# Minibinder design against Shewanella putrefaciens CyaY

The binder covers a stretch of β-sheet on the iron-sulfur cluster assembly protein CyaY, along with an adjoining short helix. The strands present a tryptophan, a histidine and several small hydrophobic side chains among polar ones, while the helix exposes a proline and a leucine. The binder is a helical protein of 77 residues. All structures here are computed, and the effect of each substitution is inferred from the predicted interface rather than measured.

Target sequence: MAMTDTEFHQLADDMFQAIESAIETAIDEQDADVDIDASGNVLQLEFVDGSKIVINKQEPLHEIWVATRFGGYHFGFVEGKWLDGRNGGEFMPFVQDSILRQGGIKLSF

Starting binder, the first baseline: MSKKEKEKAVYERILSELRKSYKENGDELGPSWIHEVFERLLAENKDLSEQDFYIAFGFALDELQEEVRREREERRQ

Computed backbone of the complex, before any changes:
Amino acid sequence: MAMTDTEFHQLADDMFQAIESAIETAIDEQDADVDIDASGNVLQLEFVDGSKIVINKQEPLHEIWVATRFGGYHFGFVEGKWLDGRNGGEFMPFVQDSILRQGGIKLSF
Amino acid sequence: MSKKEKEKAVYERILSELRKSYKENGDELGPSWIHEVFERLLAENKDLSEQDFYIAFGFALDELQEEVRREREERRQ
Repeated sequence: MAMTDTEFHQLADDMFQAIESAIETAIDEQDADVDIDASGNVLQLEFVDGSKIVINKQEPLHEIWVATRFGGYHFGFVEGKWLDGRNGGEFMPFVQDSILRQGGIKLSF
Repeated sequence: MSKKEKEKAVYERILSELRKSYKENGDELGPSWIHEVFERLLAENKDLSEQDFYIAFGFALDELQEEVRREREERRQ
């Protein structure tokens, strides 16, 4: 199913806003130590050890890309879900797990 | 080379290949050829971690998109 660029941006922005809100809550309620920088298509997290997670909206592909300490991952929107094309994993649980593993921060969505 | 110098070199290589493929594919951004460029250059990558390669590729693709937007806007003038 072909999605429009406008649909992609709206759906991806919903995901980015959810992550930003969850991190703000973790900072406020759990004293989580993470720097967040959101600019344009990029959301960057930097943890206390200097490591990063970078999340990009990739408009020409209609994908969200995630770069963690462990590698790179791509998620496309399929049947109402953001899924990793290689393993079928869902985006939000993946990000939640990645932030926990890399930054020790438990996010609630 | 320093990490920053390697990152810049890989970014410039990616952007160069994206520009070339864009022209070869009819001056259109298309997911098939973009994924082809990504996979090919990732397989060649010896200089950066996978994370840093993903980041460099993302920035290079963003730059190509901006170049395309500028070119199309200039044609309207």

1. Q51->G + Y54->E appears to improve predicted binding, and the variant becomes the baseline. In binder helix 3, Q51 hydrogen-bonds to the backbone of target K52 and A67, whereas glycine only grazes the sheet. Binder E54 keeps the tyrosine's hydrogen bond to target H74 and its packing on W65 and G72, trading Y73 for A67. The contacts do not explain the gain, and neither substitution can be credited alone.

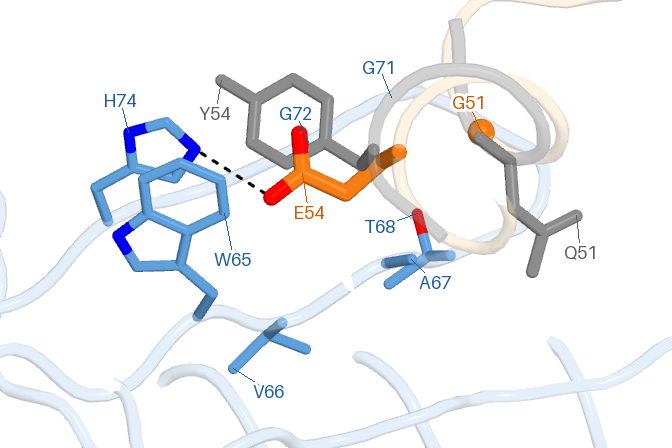
Q51->G + Y54->E beside target W65, A67, G72 and H74, with old side chains gray, new ones orange and target residues blue. The close-ups each come from a single predicted structure, whose polar contacts are dashed; only those that persist from model to model count as bonds in the text.

2. H35->R + F57->Q, applied to the baseline, yields a binder predicted to be looser. In helix 2, R35 exchanges the histidine's packing on target L61 for a salt bridge with target E63. In helix 3, Q57 hardly reaches target W65, against which the phenylalanine rests. This variant alone cannot separate the two effects.

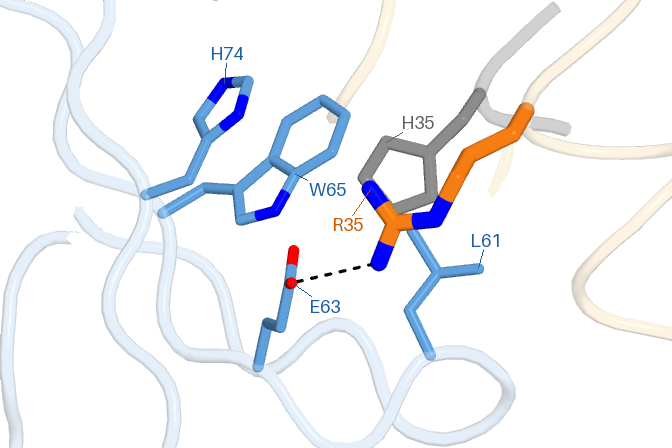
H35->R with target L61, E63, W65 and H74.

3. The binder with F57->Q alone is expected to bind less avidly than the baseline. Glutamine again leaves target W65 almost untouched, and new polar contacts from binder Q65 and R69 to target E59 do not compensate. The broad tryptophan ring probably prefers an aromatic neighbor to a flexible amide.

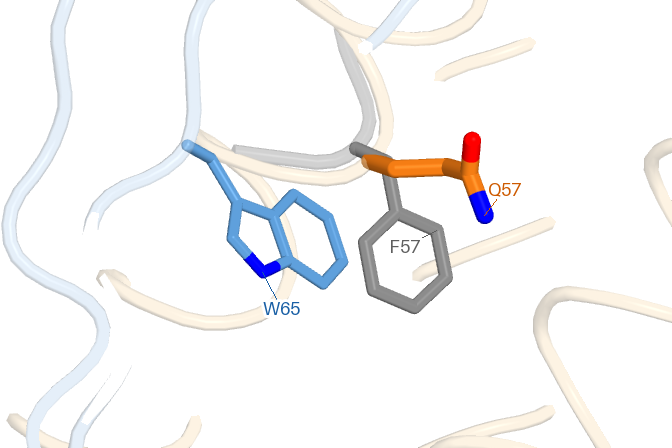
F57->Q next to target W65.

4. After F38->I + F59->T, the predicted affinity is much lower. In the baseline, F38 of helix 2 lies against target W65 and H74, and F59 of helix 3 covers target V42. The variant cannot be placed reliably on the target, so its contacts are unknown. Two smaller, β-branched side chains plausibly fail to fill the space the rings occupy.

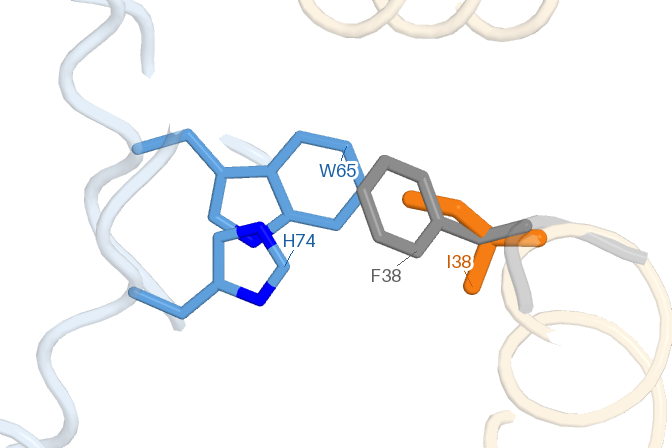
F38->I with target W65 and H74.

5. A double tryptophan substitution in the binder, I34->W + I55->W, greatly weakens modelled binding. Binder I34 normally sits on target P60 and L61, and binder I55 on target V54 and A67. No dependable complex emerges with the tryptophans. One or both may be too bulky for these sites.

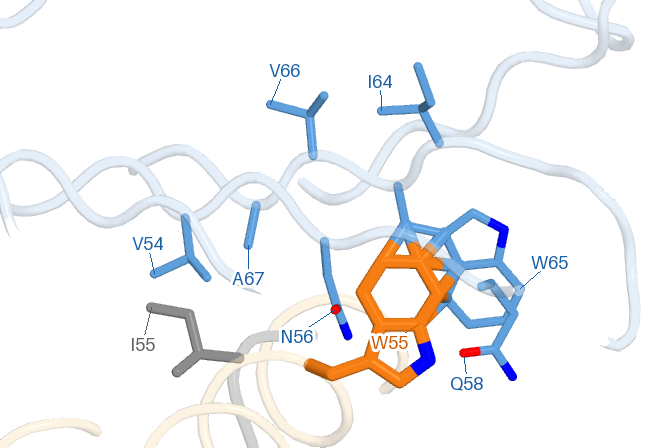
I55->W among target V54, N56, W65 and A67.

6. H35->F + F38->S appears to impair predicted binding severely. The original helix 2 residues touch target L61 (from H35) and target W65 and H74 (from F38), but the variant's position on the target is uncertain. Serine offers little hydrophobic surface, and a new ring one helical turn away seemingly cannot stand in for the lost one.

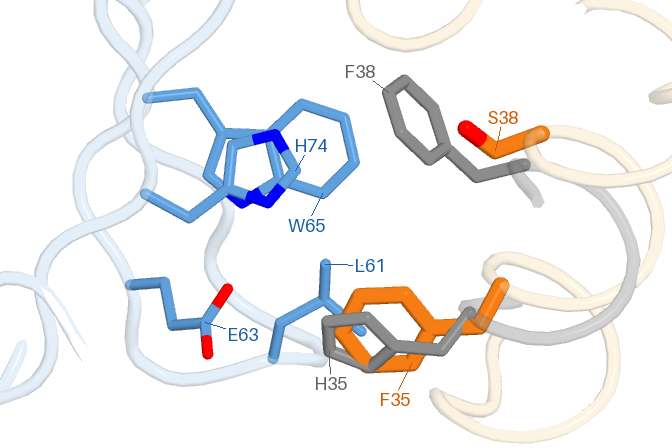
H35->F + F38->S near target L61, E63, W65 and H74.

7. F38->M + F59->H yields what is computed to be a far looser binder. Again there is no trustworthy arrangement to inspect. Methionine is hydrophobic but lacks the flat face that binder F38 offers target W65 and H74, while histidine is a more polar partner for target V42. Either change could be responsible.

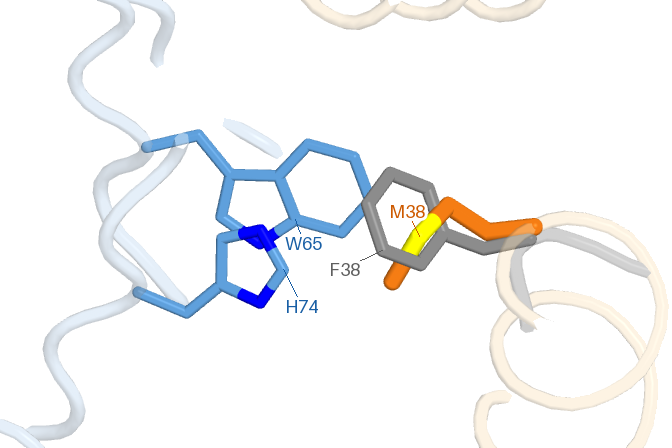
F38->M beside target W65 and H74.

8. The binder with H35->R alone is predicted to bind far more avidly than the baseline, and replaces it. Arginine preserves the packing on target L61 and adds a salt bridge to target E63, a dual role suited to its long aliphatic stem and charged tip. Binder F59 also gains target V54, and binder D62 gains target V42. Variant 2 differs from this one only by F57->Q, which therefore accounts for its poorer showing.

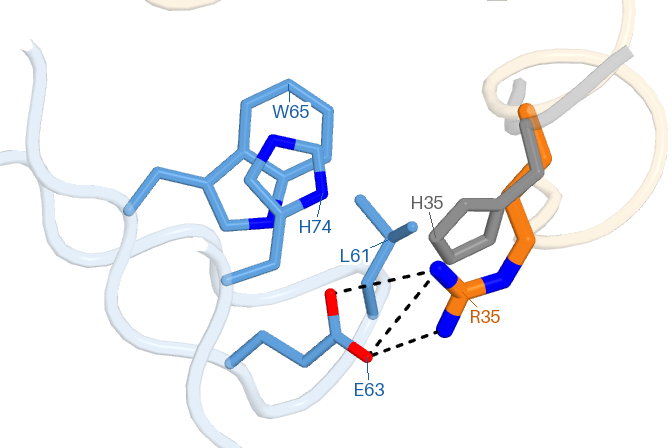
H35->R alongside target L61, E63, W65 and H74.

9. After R35->S, the computed affinity is much lower. Serine loses the salt bridge to target E63 and only brushes target L61, presumably because it is short and uncharged. A new salt bridge between binder E39 and target R86 does not make up the difference.

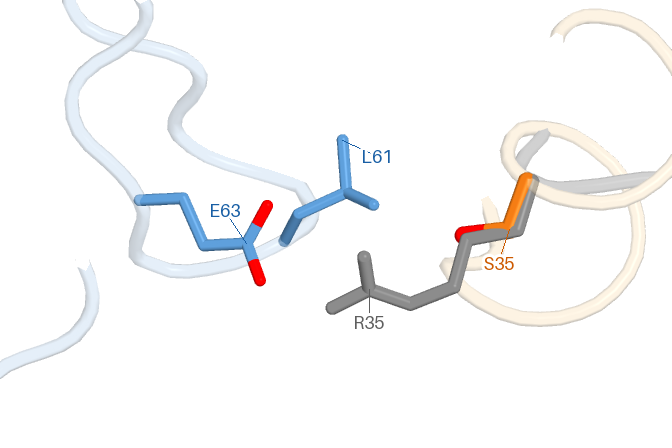
R35->S with target L61 and E63.

10. Restoring two starting residues, R35->H + G51->Q, sharply weakens predicted binding. Binder H35 touches target L61 and hydrogen-bonds to E63, but forms no salt bridge. Binder Q51 recovers its bonds to the backbone of target K52 and A67, while binder I34, I55 and F59 each lose some packing. Variant 8 points to the missing arginine as a likely cause; the glutamine's share is unresolved.

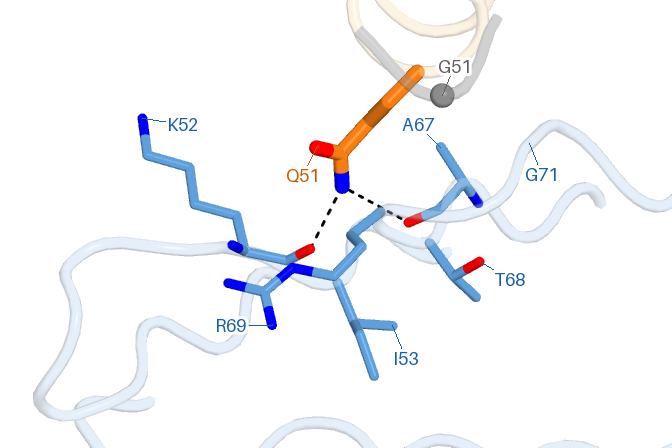
G51->Q near target K52, A67 and T68.

11. E50->Q appears to impair modelled binding greatly. In helix 3, E50 only skims target G71, and Q50 is similarly slight in its contact with target G71, G72 and R86. Elsewhere, binder E54 comes away from target W65 and A67, and binder F59 from target V54. The negative charge may be useful near target R86, but the direct contacts do not explain so large a loss.

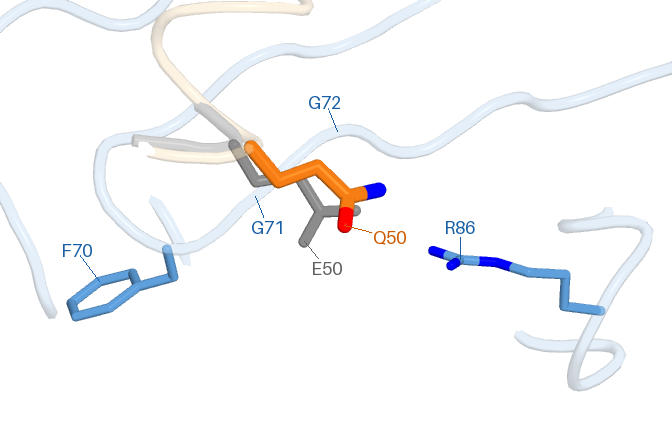
E50->Q with target F70, G71, G72 and R86.

12. R35->S + F59->A, applied to the baseline, yields a much looser binder in the prediction. Serine again gives up the salt bridge to target E63, and alanine falls short of target V42 and V54, both covered by the phenylalanine. Because R35->S is very costly by itself, this says little about position 59.

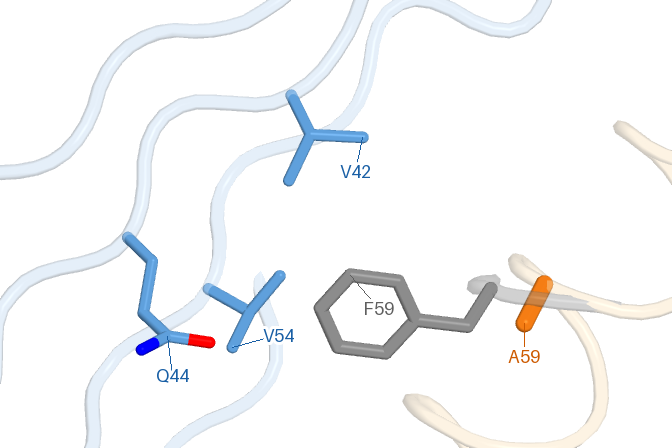
F59->A beside target V42, Q44 and V54.

13. The binder with P31->L is expected to bind far less avidly than the baseline. Both side chains lean on target L61 from helix 2, so that contact does not explain the result. Helix 3 gains polar contacts but loses packing on target V42 and V54. Proline's rigid backbone may help set how the helices meet the target.

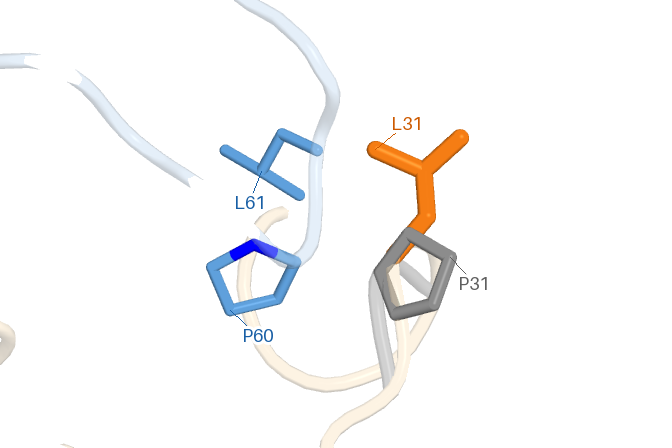
P31->L next to target P60 and L61.

14. After R35->Y + D52->E, the predicted affinity is lower. Tyrosine spreads over target L61, E63, W65 and H74 and hydrogen-bonds to E63 and H74, but cannot form arginine's salt bridge. Binder position 52 has no lasting target contact in either form. Charge at position 35 thus seems worth more than broader contact, although the tyrosine is not tested alone.

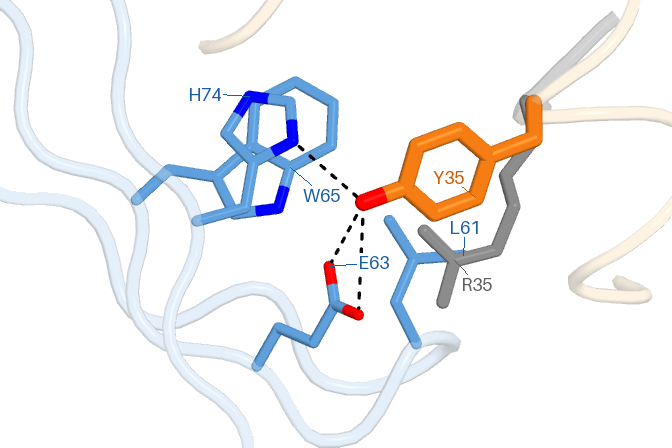
R35->Y among target L61, E63, W65 and H74.

15. A pair of changes in helices 1 and 3, K20->R + D62->Q, strengthens predicted binding and gives the new baseline. Binder D62 merely rests on target V42. Q62 keeps that contact and hydrogen-bonds to target N41, N56, Q58 and the backbone of K57. An amide both donates and accepts hydrogen bonds, which suits this polar patch. Binder position 20 makes no consistent target contact, so Q62 is the likelier contributor, though it is not isolated.

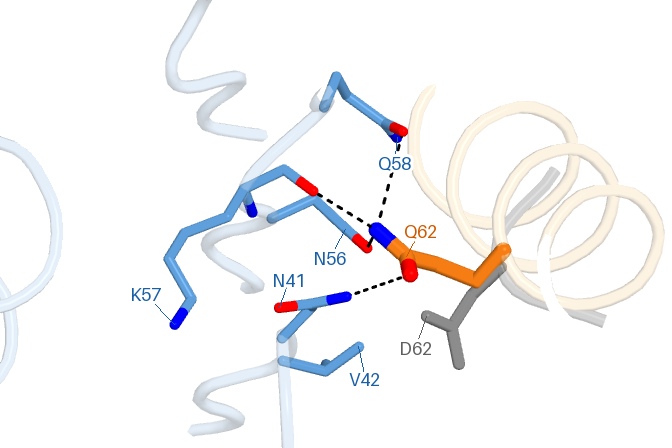
D62->Q with target N41, V42, N56, K57 and Q58.

16. E54->D + L61->M appears to impair computed binding severely. The shorter D54 retains the hydrogen bond to target H74 and the contact with G72, but loses A67. Binder M61 touches target P60 as well as the Q58 that leucine reaches. Binder P31 and F59 also lose packing. Either substitution might shift the fit, despite their conservative chemistry.

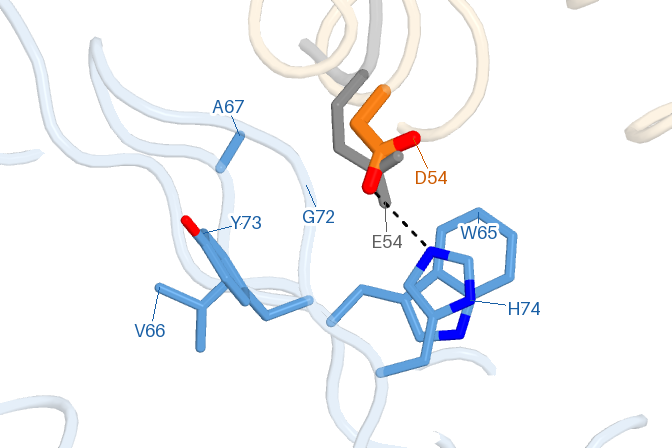
E54->D near target W65, A67, G72 and H74.

17. Q62->N yields a binder predicted to be about equivalent to the baseline, which is retained. Asparagine keeps the hydrogen bonds to target N56 and Q58 while giving up N41, V42 and the K57 backbone. The glutamine's extra reach therefore seems dispensable.

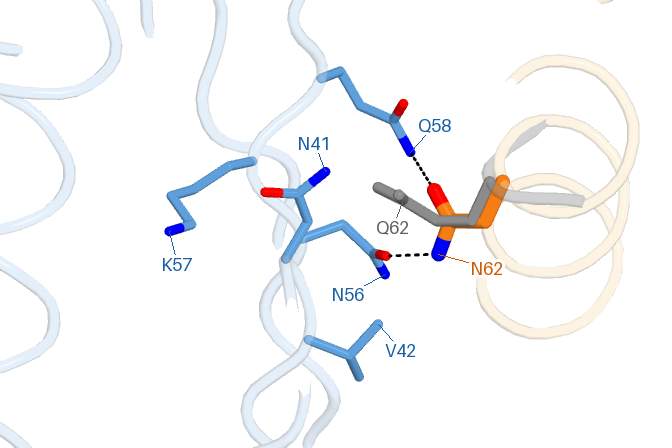
Q62->N with target N41, V42, N56, K57 and Q58.

The best design is variant 15, which carries K20->R + H35->R + Q51->G + Y54->E + D62->Q. Its interface is modelled with confidence, and it is predicted to bind far better than the starting binder.

Final sequence: MSKKEKEKAVYERILSELRRSYKENGDELGPSWIREVFERLLAENKDLSEGDFEIAFGFALQELQEEVRREREERRQ

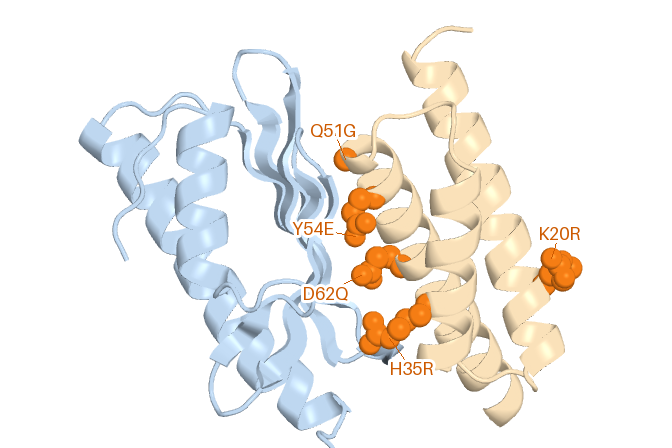
The final complex, with the target pale blue, the binder pale orange and side chains that differ from the start as orange spheres.

## What CyaY wants from a binder

The predictions favor a hydrophobic center with specific polar contacts around it. Binder L29, P31 and I34 cover the target's P60 and L61, binder F38 and F57 meet target W65, and binder I55 and F59 cover target V42, V54 and A67 between them. The clearest polar preference is arginine at binder position 35, pairing with target E63. The best designs also have an amide of either length at position 62, facing target N56 and Q58, and glutamate at 54, facing target H74, introduced together with glycine at 51.

The predictions disfavor serine at binder position 35, glutamine at 57, leucine at 31 and glutamine in place of E50, even though that glutamate hardly meets the target. Evidence from paired substitutions also argues against replacing F38, enlarging I34 and I55 to tryptophan, and shortening E54 alongside methionine at 61. Added contacts alone are a poor guide, since several variants gain them and are still predicted to bind more weakly.